The target is the sugar O-acetyltransferase of Arachnia propionica.

Target sequence: MDVQGFRDRMASGVPIRAGDPTHEQLRALAQEALFLCAEINGSFHDPEELRMLLTMLFGRRVPDSLTLLPPFTTDCGKNTEIGQDVVINSGCRFQDQGGLRIGDGVLISPNVVISTLDHDLNPNRRADLIPAAVELEEKVWVGANATILKGVRVGYGAVIGAGAVVTRHVPPLAVVAGVPARVIRQL

Starting binder: GSKEVRELEEIYKSKAKEVIEEVEERVEESGGNLEDLQELIRLVFQFIRFKAFMKALIAELDAQ

Predicted structure:
Amino acid sequence: MDVQGFRDRMASGVPIRAGDPTHEQLRALAQEALFLCAEINGSFHDPEELRMLLTMLFGRRVPDSLTLLPPFTTDCGKNTEIGQDVVINSGCRFQDQGGLRIGDGVLISPNVVISTLDHDLNPNRRADLIPAAVELEEKVWVGANATILKGVRVGYGAVIGAGAVVTRHVPPLAVVAGVPARVIRQL
Amino acid sequence: GSKEVRELEEIYKSKAKEVIEEVEERVEESGGNLEDLQELIRLVFQFIRFKAFMKALIAELDAQ
């Protein structure tokens, strides 16, 4: 399996229908992620050991400046890109098969869920998977217990309030809150 | 004693540095090839078992 080919397939946004061989790739990546996350979360690792495990999980060298606090889970790992000076606090869960880009200086508070994959709304096609990337631009601050759904772009310096469910793009320097999240302030 | 503990800690640190550097270099070189990554996962877990053994041995010596 070629990880770059997988990333390109997900970026296309083409639905993954029943019988698509991409399902086997998704299962294989999820099993590897489960295995690595179990080790990451199951015992203490000093910073260099944690960086090694995260490098394996993401399939590329993670920045030395990354602070990631376990527990952490992902269904994939191989389609997340992480910039410099990022903090990912404890309890975060990424469903990143569809693509996740985290810009420089992004702060992600505890228990944040990010989803990049949906099922079809039609129950007769519920087995189809619909990928759409999430982008967190530079200096974004994601509040604790927030949920970010597939295909959302969060603009430079925006703040996502604690517990918010973000279903739409967030403008730069906006503060959003609520379920569904709405702009409550401009910075 | 404490000399034996320090010696074991140095052995562990030296091996850890070696494995971490090898893994990180080979992940970059793999280009995402799954077979290469599967070999690296095996190396990582062999090291983790070694770490668990060394920590248990150090704890036993500290208890004396």

Every structure and outcome described here comes from computational prediction, and none has been measured.

Round 1 makes two changes to the binder's first helix, Y12L and V23A, and the result is predicted to bind more weakly. Y12 donates a hydrogen bond to the target's E49, which leucine cannot do. V23 rests against the target's M52 and M56, while the shorter alanine only grazes T55. Losing that hydrophobic contact is a plausible cost, though the two changes cannot be separated here. The starting design remains the baseline.

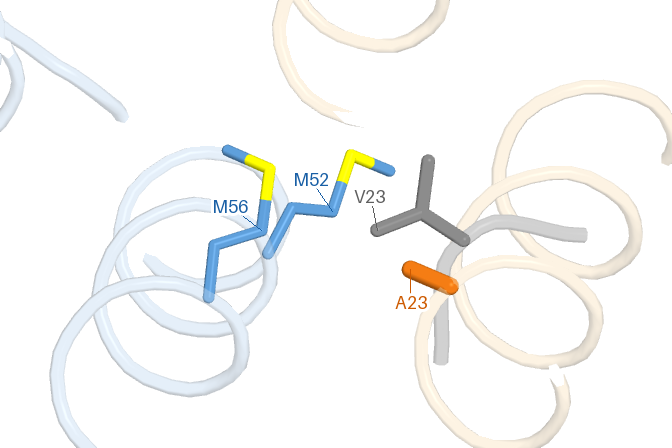
V23A beside the target's M52 and M56, with the old side chain in gray, the new one in orange and target residues in blue. Throughout, dashed lines are the polar contacts of just the one model drawn; the description keeps to bonds found in a majority of the models.

Round 2 tries G31A in the loop between the binder's helices, and predicted binding weakens. The glycine has no steady contact, whereas alanine reaches the target's K78. Elsewhere, the binder loses its hydrogen bonds to the target's E49 and the backbone of R61. Glycine allows backbone angles that other residues find difficult, so the turn may depend on it.

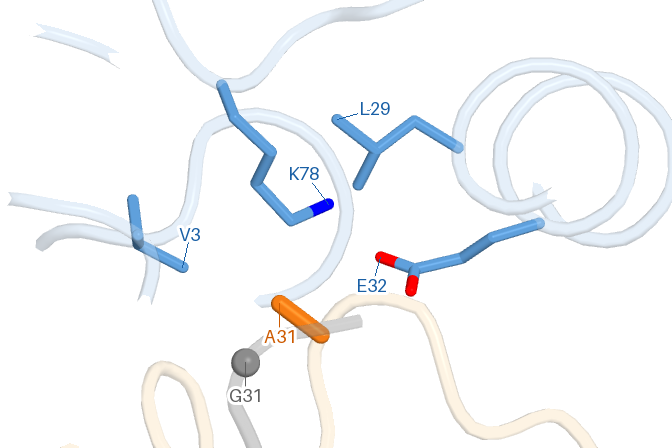
G31A with the target's V3, L29, E32 and K78, the old binder laid onto the new pose.

With E24L and K51T, round 3 is predicted to bind more weakly. The binder's E24 forms salt bridges with the target's R51 and R61. Leucine still lies against T55 and R61 but has no charge to offer. On the second helix, threonine keeps a hydrogen bond to the target's E49 while giving up lysine's salt bridge there and its hydrogen bonds to F44 and H45. Both changes remove charge pairs, and either could be responsible.

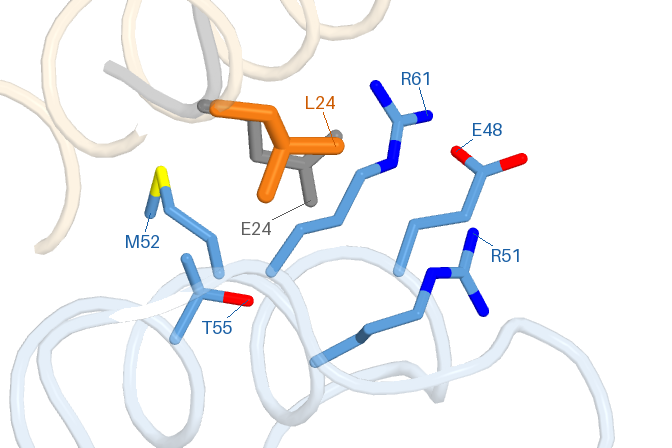
E24L among the target's E48, R51, M52, T55 and R61.

Round 4 introduces V44K and I48S, and the variant is predicted to bind far more weakly, with no reliable placement on the target. In the baseline, V44 sits against the target's M52 and M56, and I48 against E39. Lysine would push a charge between the methionines, while serine would take away much of a hydrophobic side chain one helical turn along. Together they probably disrupt the middle of the interface.

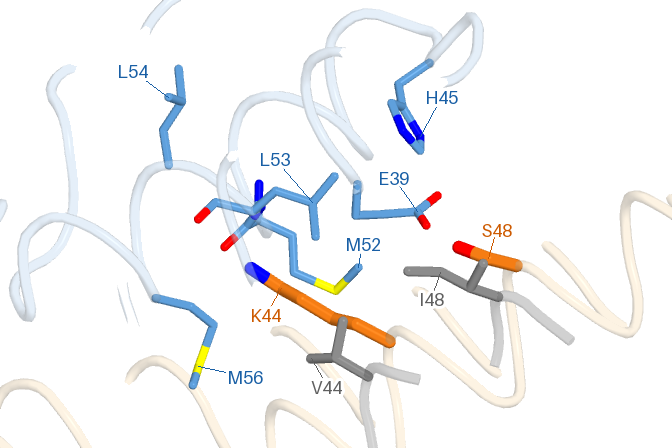
V44K and I48S laid onto the earlier pose, with the target's E39, H45, M52, L53, L54 and M56.

Round 5 pairs I20L with E21S, giving a design predicted to bind more tightly. Isoleucine touches the target's E48, E49 and M52, while leucine touches E48, R51 and M52, and the binder's V19 now meets M52 too. Leucine branches farther from the backbone and favors helices, so it may fit this spot better. Position 21 has no steady contact before or after, but serine could still contribute. Both changes enter the baseline.

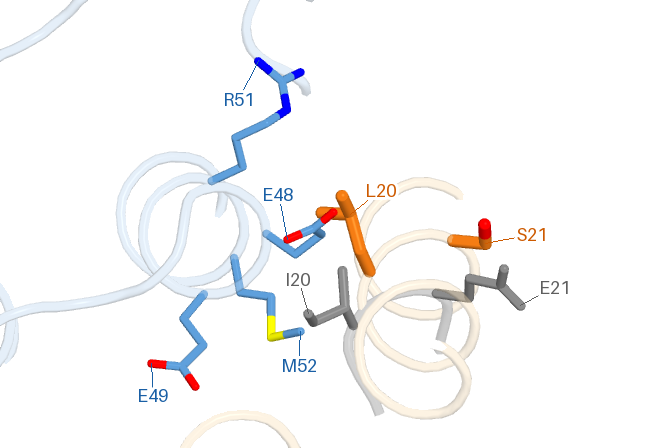
I20L and E21S, shown with the target's E48, E49, R51 and M52.

The change in round 6 is I48P, which is expected to weaken binding. Isoleucine leans on the target's E39, but proline only brushes E49, and the whole binder shifts. Proline lacks the backbone NH that a helix needs for its hydrogen bonds, so a distorted second helix is a likely explanation.

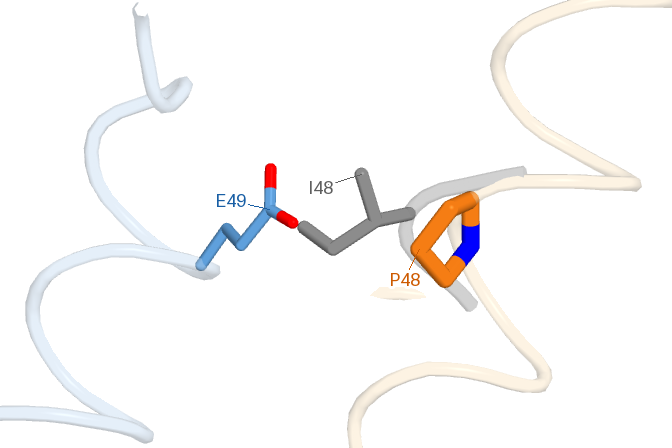
I48P near the target's E49, with the old binder laid onto the new pose.

Round 7 brings L40R and F47D, and predicted binding becomes far weaker. The baseline's L40 and F47 cover the target's M56 and M52, respectively. With arginine and aspartate in their place, the binder finds no dependable position. As in round 4, charges are being offered to methionines that cannot compensate for the water those charges would have to shed.

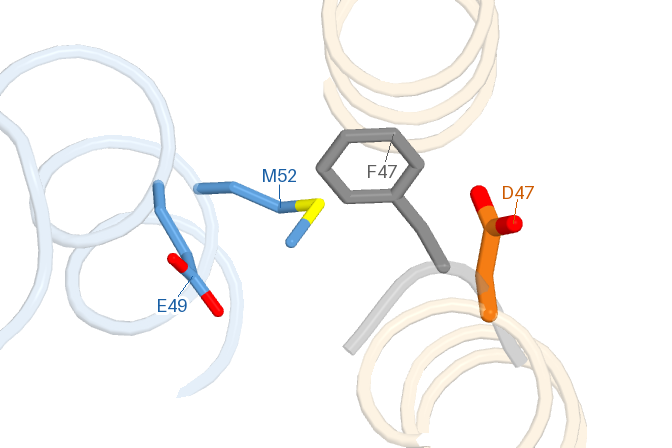
F47D alongside the target's E49 and M52.

L40Y and I41S make up round 8, which is predicted to bind much more weakly. Tyrosine keeps the contact that L40 has with the target's M56. I41 spans the target's E32, L36 and M56, whereas serine makes just a hydrogen bond to E32. That bond may be a poor trade for broad nonpolar contact, although the bulkier tyrosine could also be at fault.

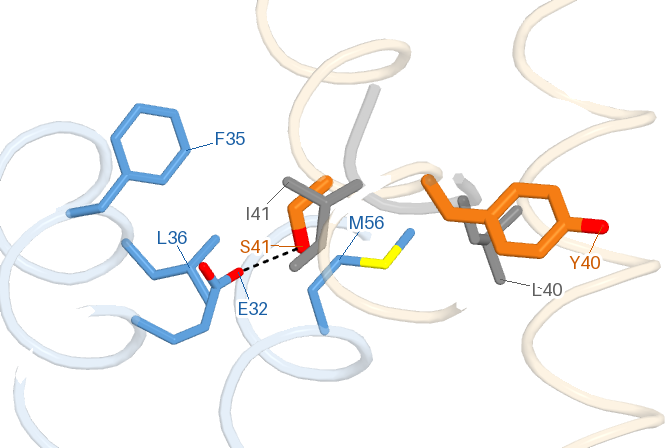
I41S and L40Y with the target's E32, F35, L36 and M56.

Round 9 combines L20I and I41K, and the model has it binding far more weakly. Isoleucine at 20 retains the target's E48 and M52 but loses R51. Lysine at 41 lies against the target's F35 and M56, leaving E32 and L36, and forms no salt bridge. An unpaired charge beside hydrophobic residues is a reasonable suspect, but the change at 20 may share the cost.

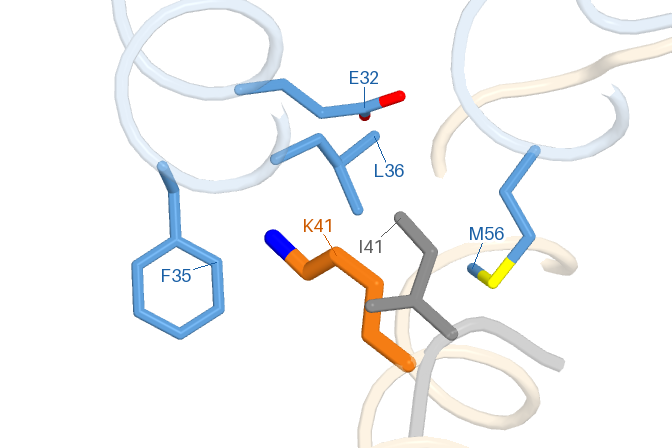
I41K amid the target's E32, F35, L36 and M56.

Round 10 tests K55D alone, and the design is predicted to bind more tightly. Neither residue touches the target steadily, so the direct contacts do not explain the gain. Farther away, the binder's E28 settles against the target's R60 and regains a hydrogen bond to the backbone of R61, while its L40 leaves M56. The effect may be indirect. K55D joins the baseline.

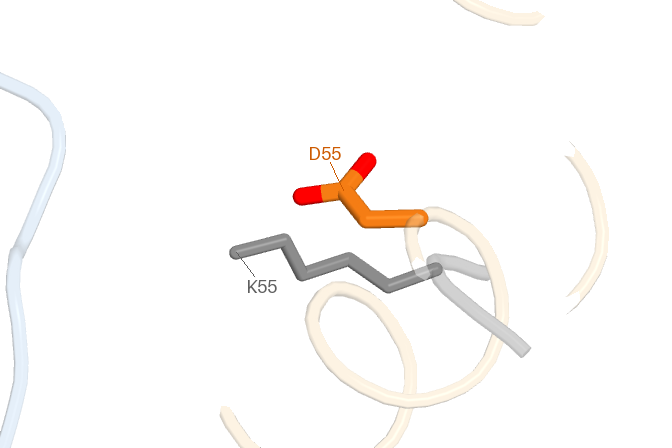
K55D, with no target residue close enough to draw.

For round 11, the changes are L20M and R49Q, and much weaker binding is predicted. Methionine keeps leucine's contacts with the target's R51 and M52 but misses E48. The binder's R49 forms a salt bridge with the target's E39, and neutral glutamine makes no lasting contact. The lost charge pair, the altered fit at 20, or both could account for the drop.

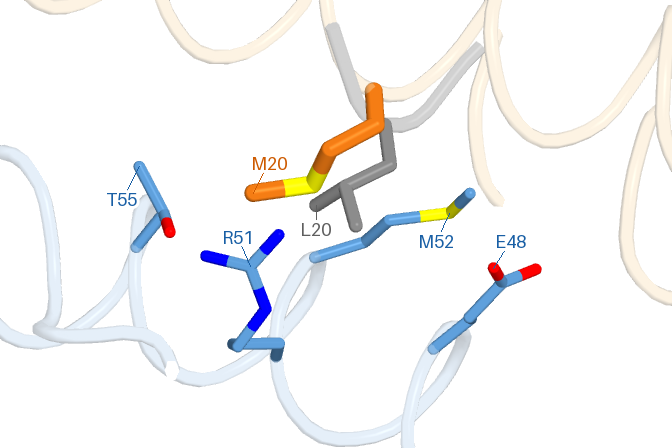
L20M next to the target's E48, R51, M52 and T55.

Round 12 makes E24P and V27D, a variant predicted to bind far more weakly and whose position on the target is uncertain. Proline removes the salt bridges from E24 to the target's R51 and R61, and probably strains the first helix. Aspartate puts a charge where V27 nestles against the target's T55, M56 and G59, a site that seems better suited to a compact nonpolar group.

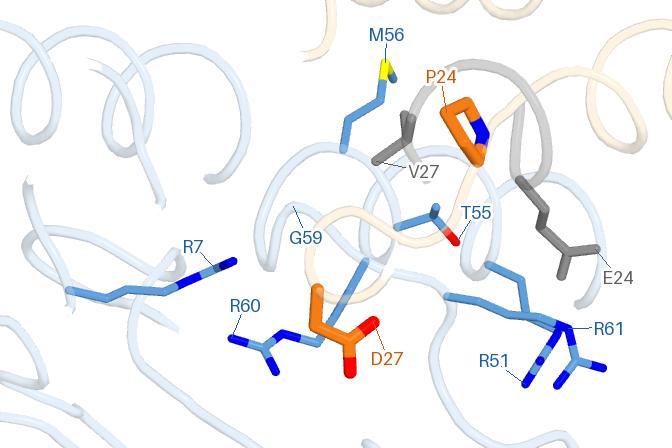
V27D and E24P laid onto the earlier pose, with the target's R7, R51, T55, M56, G59, R60 and R61.

In round 13, D36E is predicted to make binding weaker. The charge is unchanged, and neither side chain has a steady partner on the target. The binder's E28 loses its packing against the target's R60 and R61 while other contacts form, but none of this clearly explains the result.

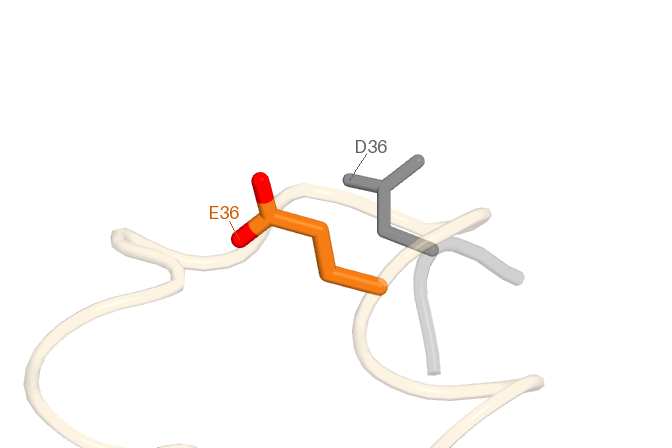
D36E, with no target residue within drawing range.

Round 14 tries K15L, and predicted binding stays about the same. Neither lysine nor leucine at this first-helix position makes a persistent contact with the target, which fits the lack of effect. The baseline keeps its lysine.

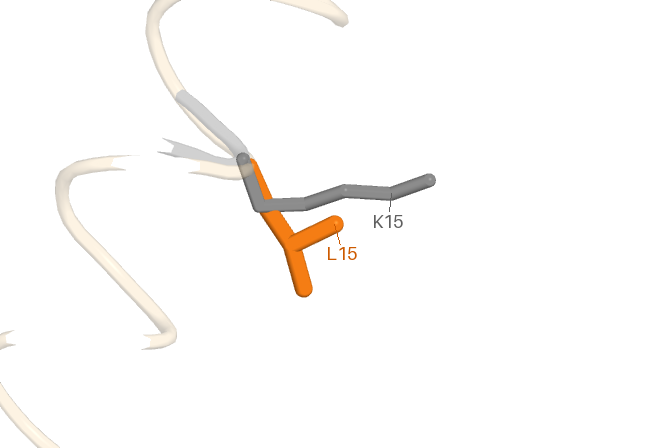
K15L, with no target residue near enough to show.

Round 15 puts Y12L together with K15L, and the pair is predicted to bind more tightly. The hydrogen bond from Y12 to the target's E49 disappears, and neither leucine contacts the target steadily, but the binder's K51 gains a salt bridge with E49. Removing tyrosine may leave that glutamate more available to lysine. Since K15L alone makes little difference, the gain points to Y12L or the combination, and it casts more suspicion on V23A in round 1. Both leucines are carried forward.

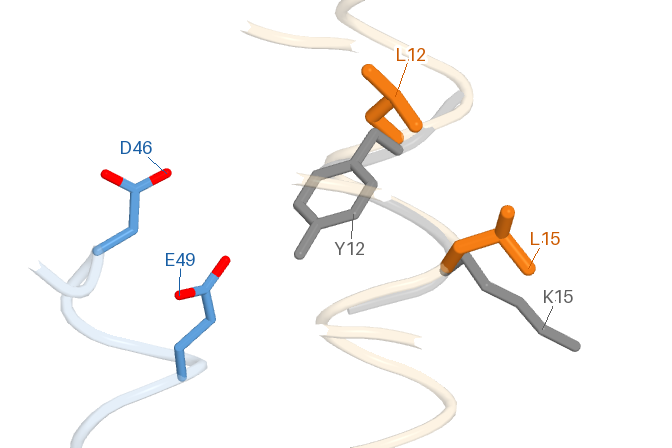
Y12L and K15L with the target's D46 and E49.

Round 16 applies L20I and D55K, restoring two starting residues, and weaker binding is predicted. Isoleucine again loses contact with the target's R51. In this baseline, D55 sits near the target's D46 and E49, all negatively charged, and lysine replaces that apparent repulsion with a salt bridge to D46. The result agrees with rounds 5 and 10, and shows that an attractive new charge pair does not guarantee a better prediction.

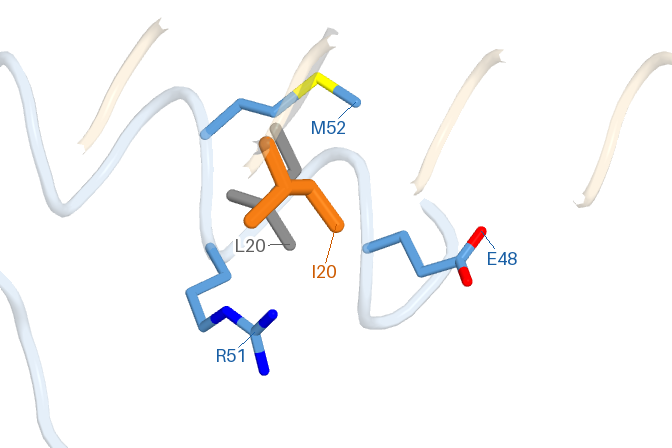
L20I beside the target's E48, R51 and M52.

G31Y, in round 17, is predicted to bind far more weakly. Glycine lies at the fringe of the target's V3, R7 and G59, and tyrosine only skims V3. The binder's nearby N33 loses its hold on the target's D2 and V3, including a hydrogen bond to the V3 backbone. Taken with round 2, this suggests that the loop needs glycine's small size or flexibility.

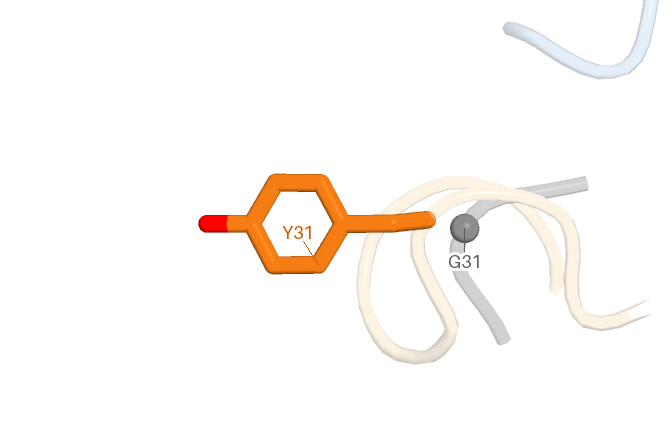
G31Y, with no target residue close enough to appear.

Round 18 changes the binder with V27Q and L34K, and the prediction is for far weaker binding, without a trustworthy arrangement of the complex. In the baseline, V27 touches the target's T55, M56 and G59, and L34 touches E32 and M56. Both changes put longer, polar side chains around M56, probably spoiling its hydrophobic cover.

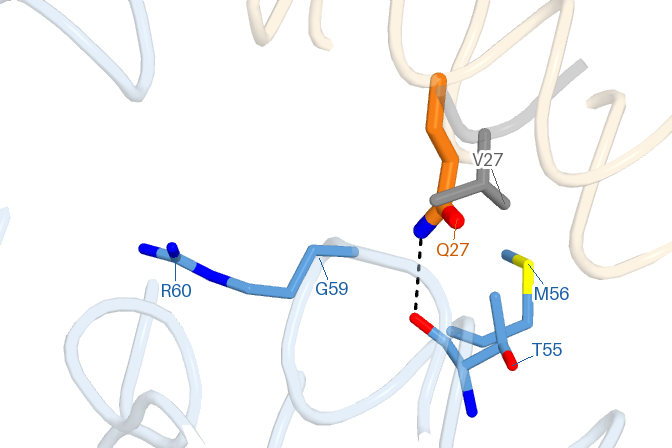
V27Q with the target's T55, M56, G59 and R60.

The best design is the baseline from round 15, carrying Y12L, K15L, I20L, E21S and K55D. It is predicted to bind far more tightly than the starting binder, and its interface is modelled with confidence.

Final binder: GSKEVRELEEILKSLAKEVLSEVEERVEESGGNLEDLQELIRLVFQFIRFKAFMDALIAELDAQ

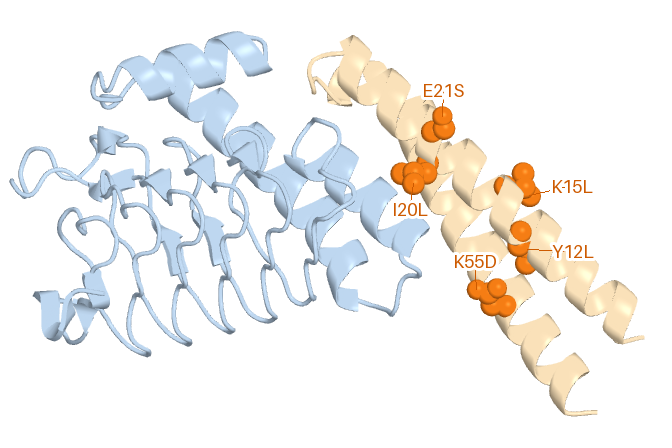
The whole final complex, with the target in pale blue, the binder in pale orange and side chains that differ from the start as orange spheres.

The predictions favor a binder that covers the target's M52 and M56 with hydrophobic side chains. The binder's V19, L20, V23, V44 and F47 surround M52, while V27, L34 and V44 meet M56. Its F45 and I48 extend this surface to the target's L53, with F45 also reaching F35 and L36. Leucine is the favored residue of those tried at 20. Every variant placing a charge at binder position 27, 34, 40, 41, 44 or 47 is predicted to bind far more weakly, although each carries a second change.

Around that center, the predictions favor keeping complementary charges: the binder's E24 with the target's R51 and R61, its R49 with the target's E39, and its K51 with the target's D46 and E49. The binder's E28 and N33 add hydrogen bonds to the target's backbone. Leucines at 12 and 15 and aspartate at 55 belong to the favored design despite making no attractive contact of their own. The predictions also argue for keeping G31 in the loop and D36 just after it, and against proline within the helices or trading hydrophobic contact for an isolated polar bond.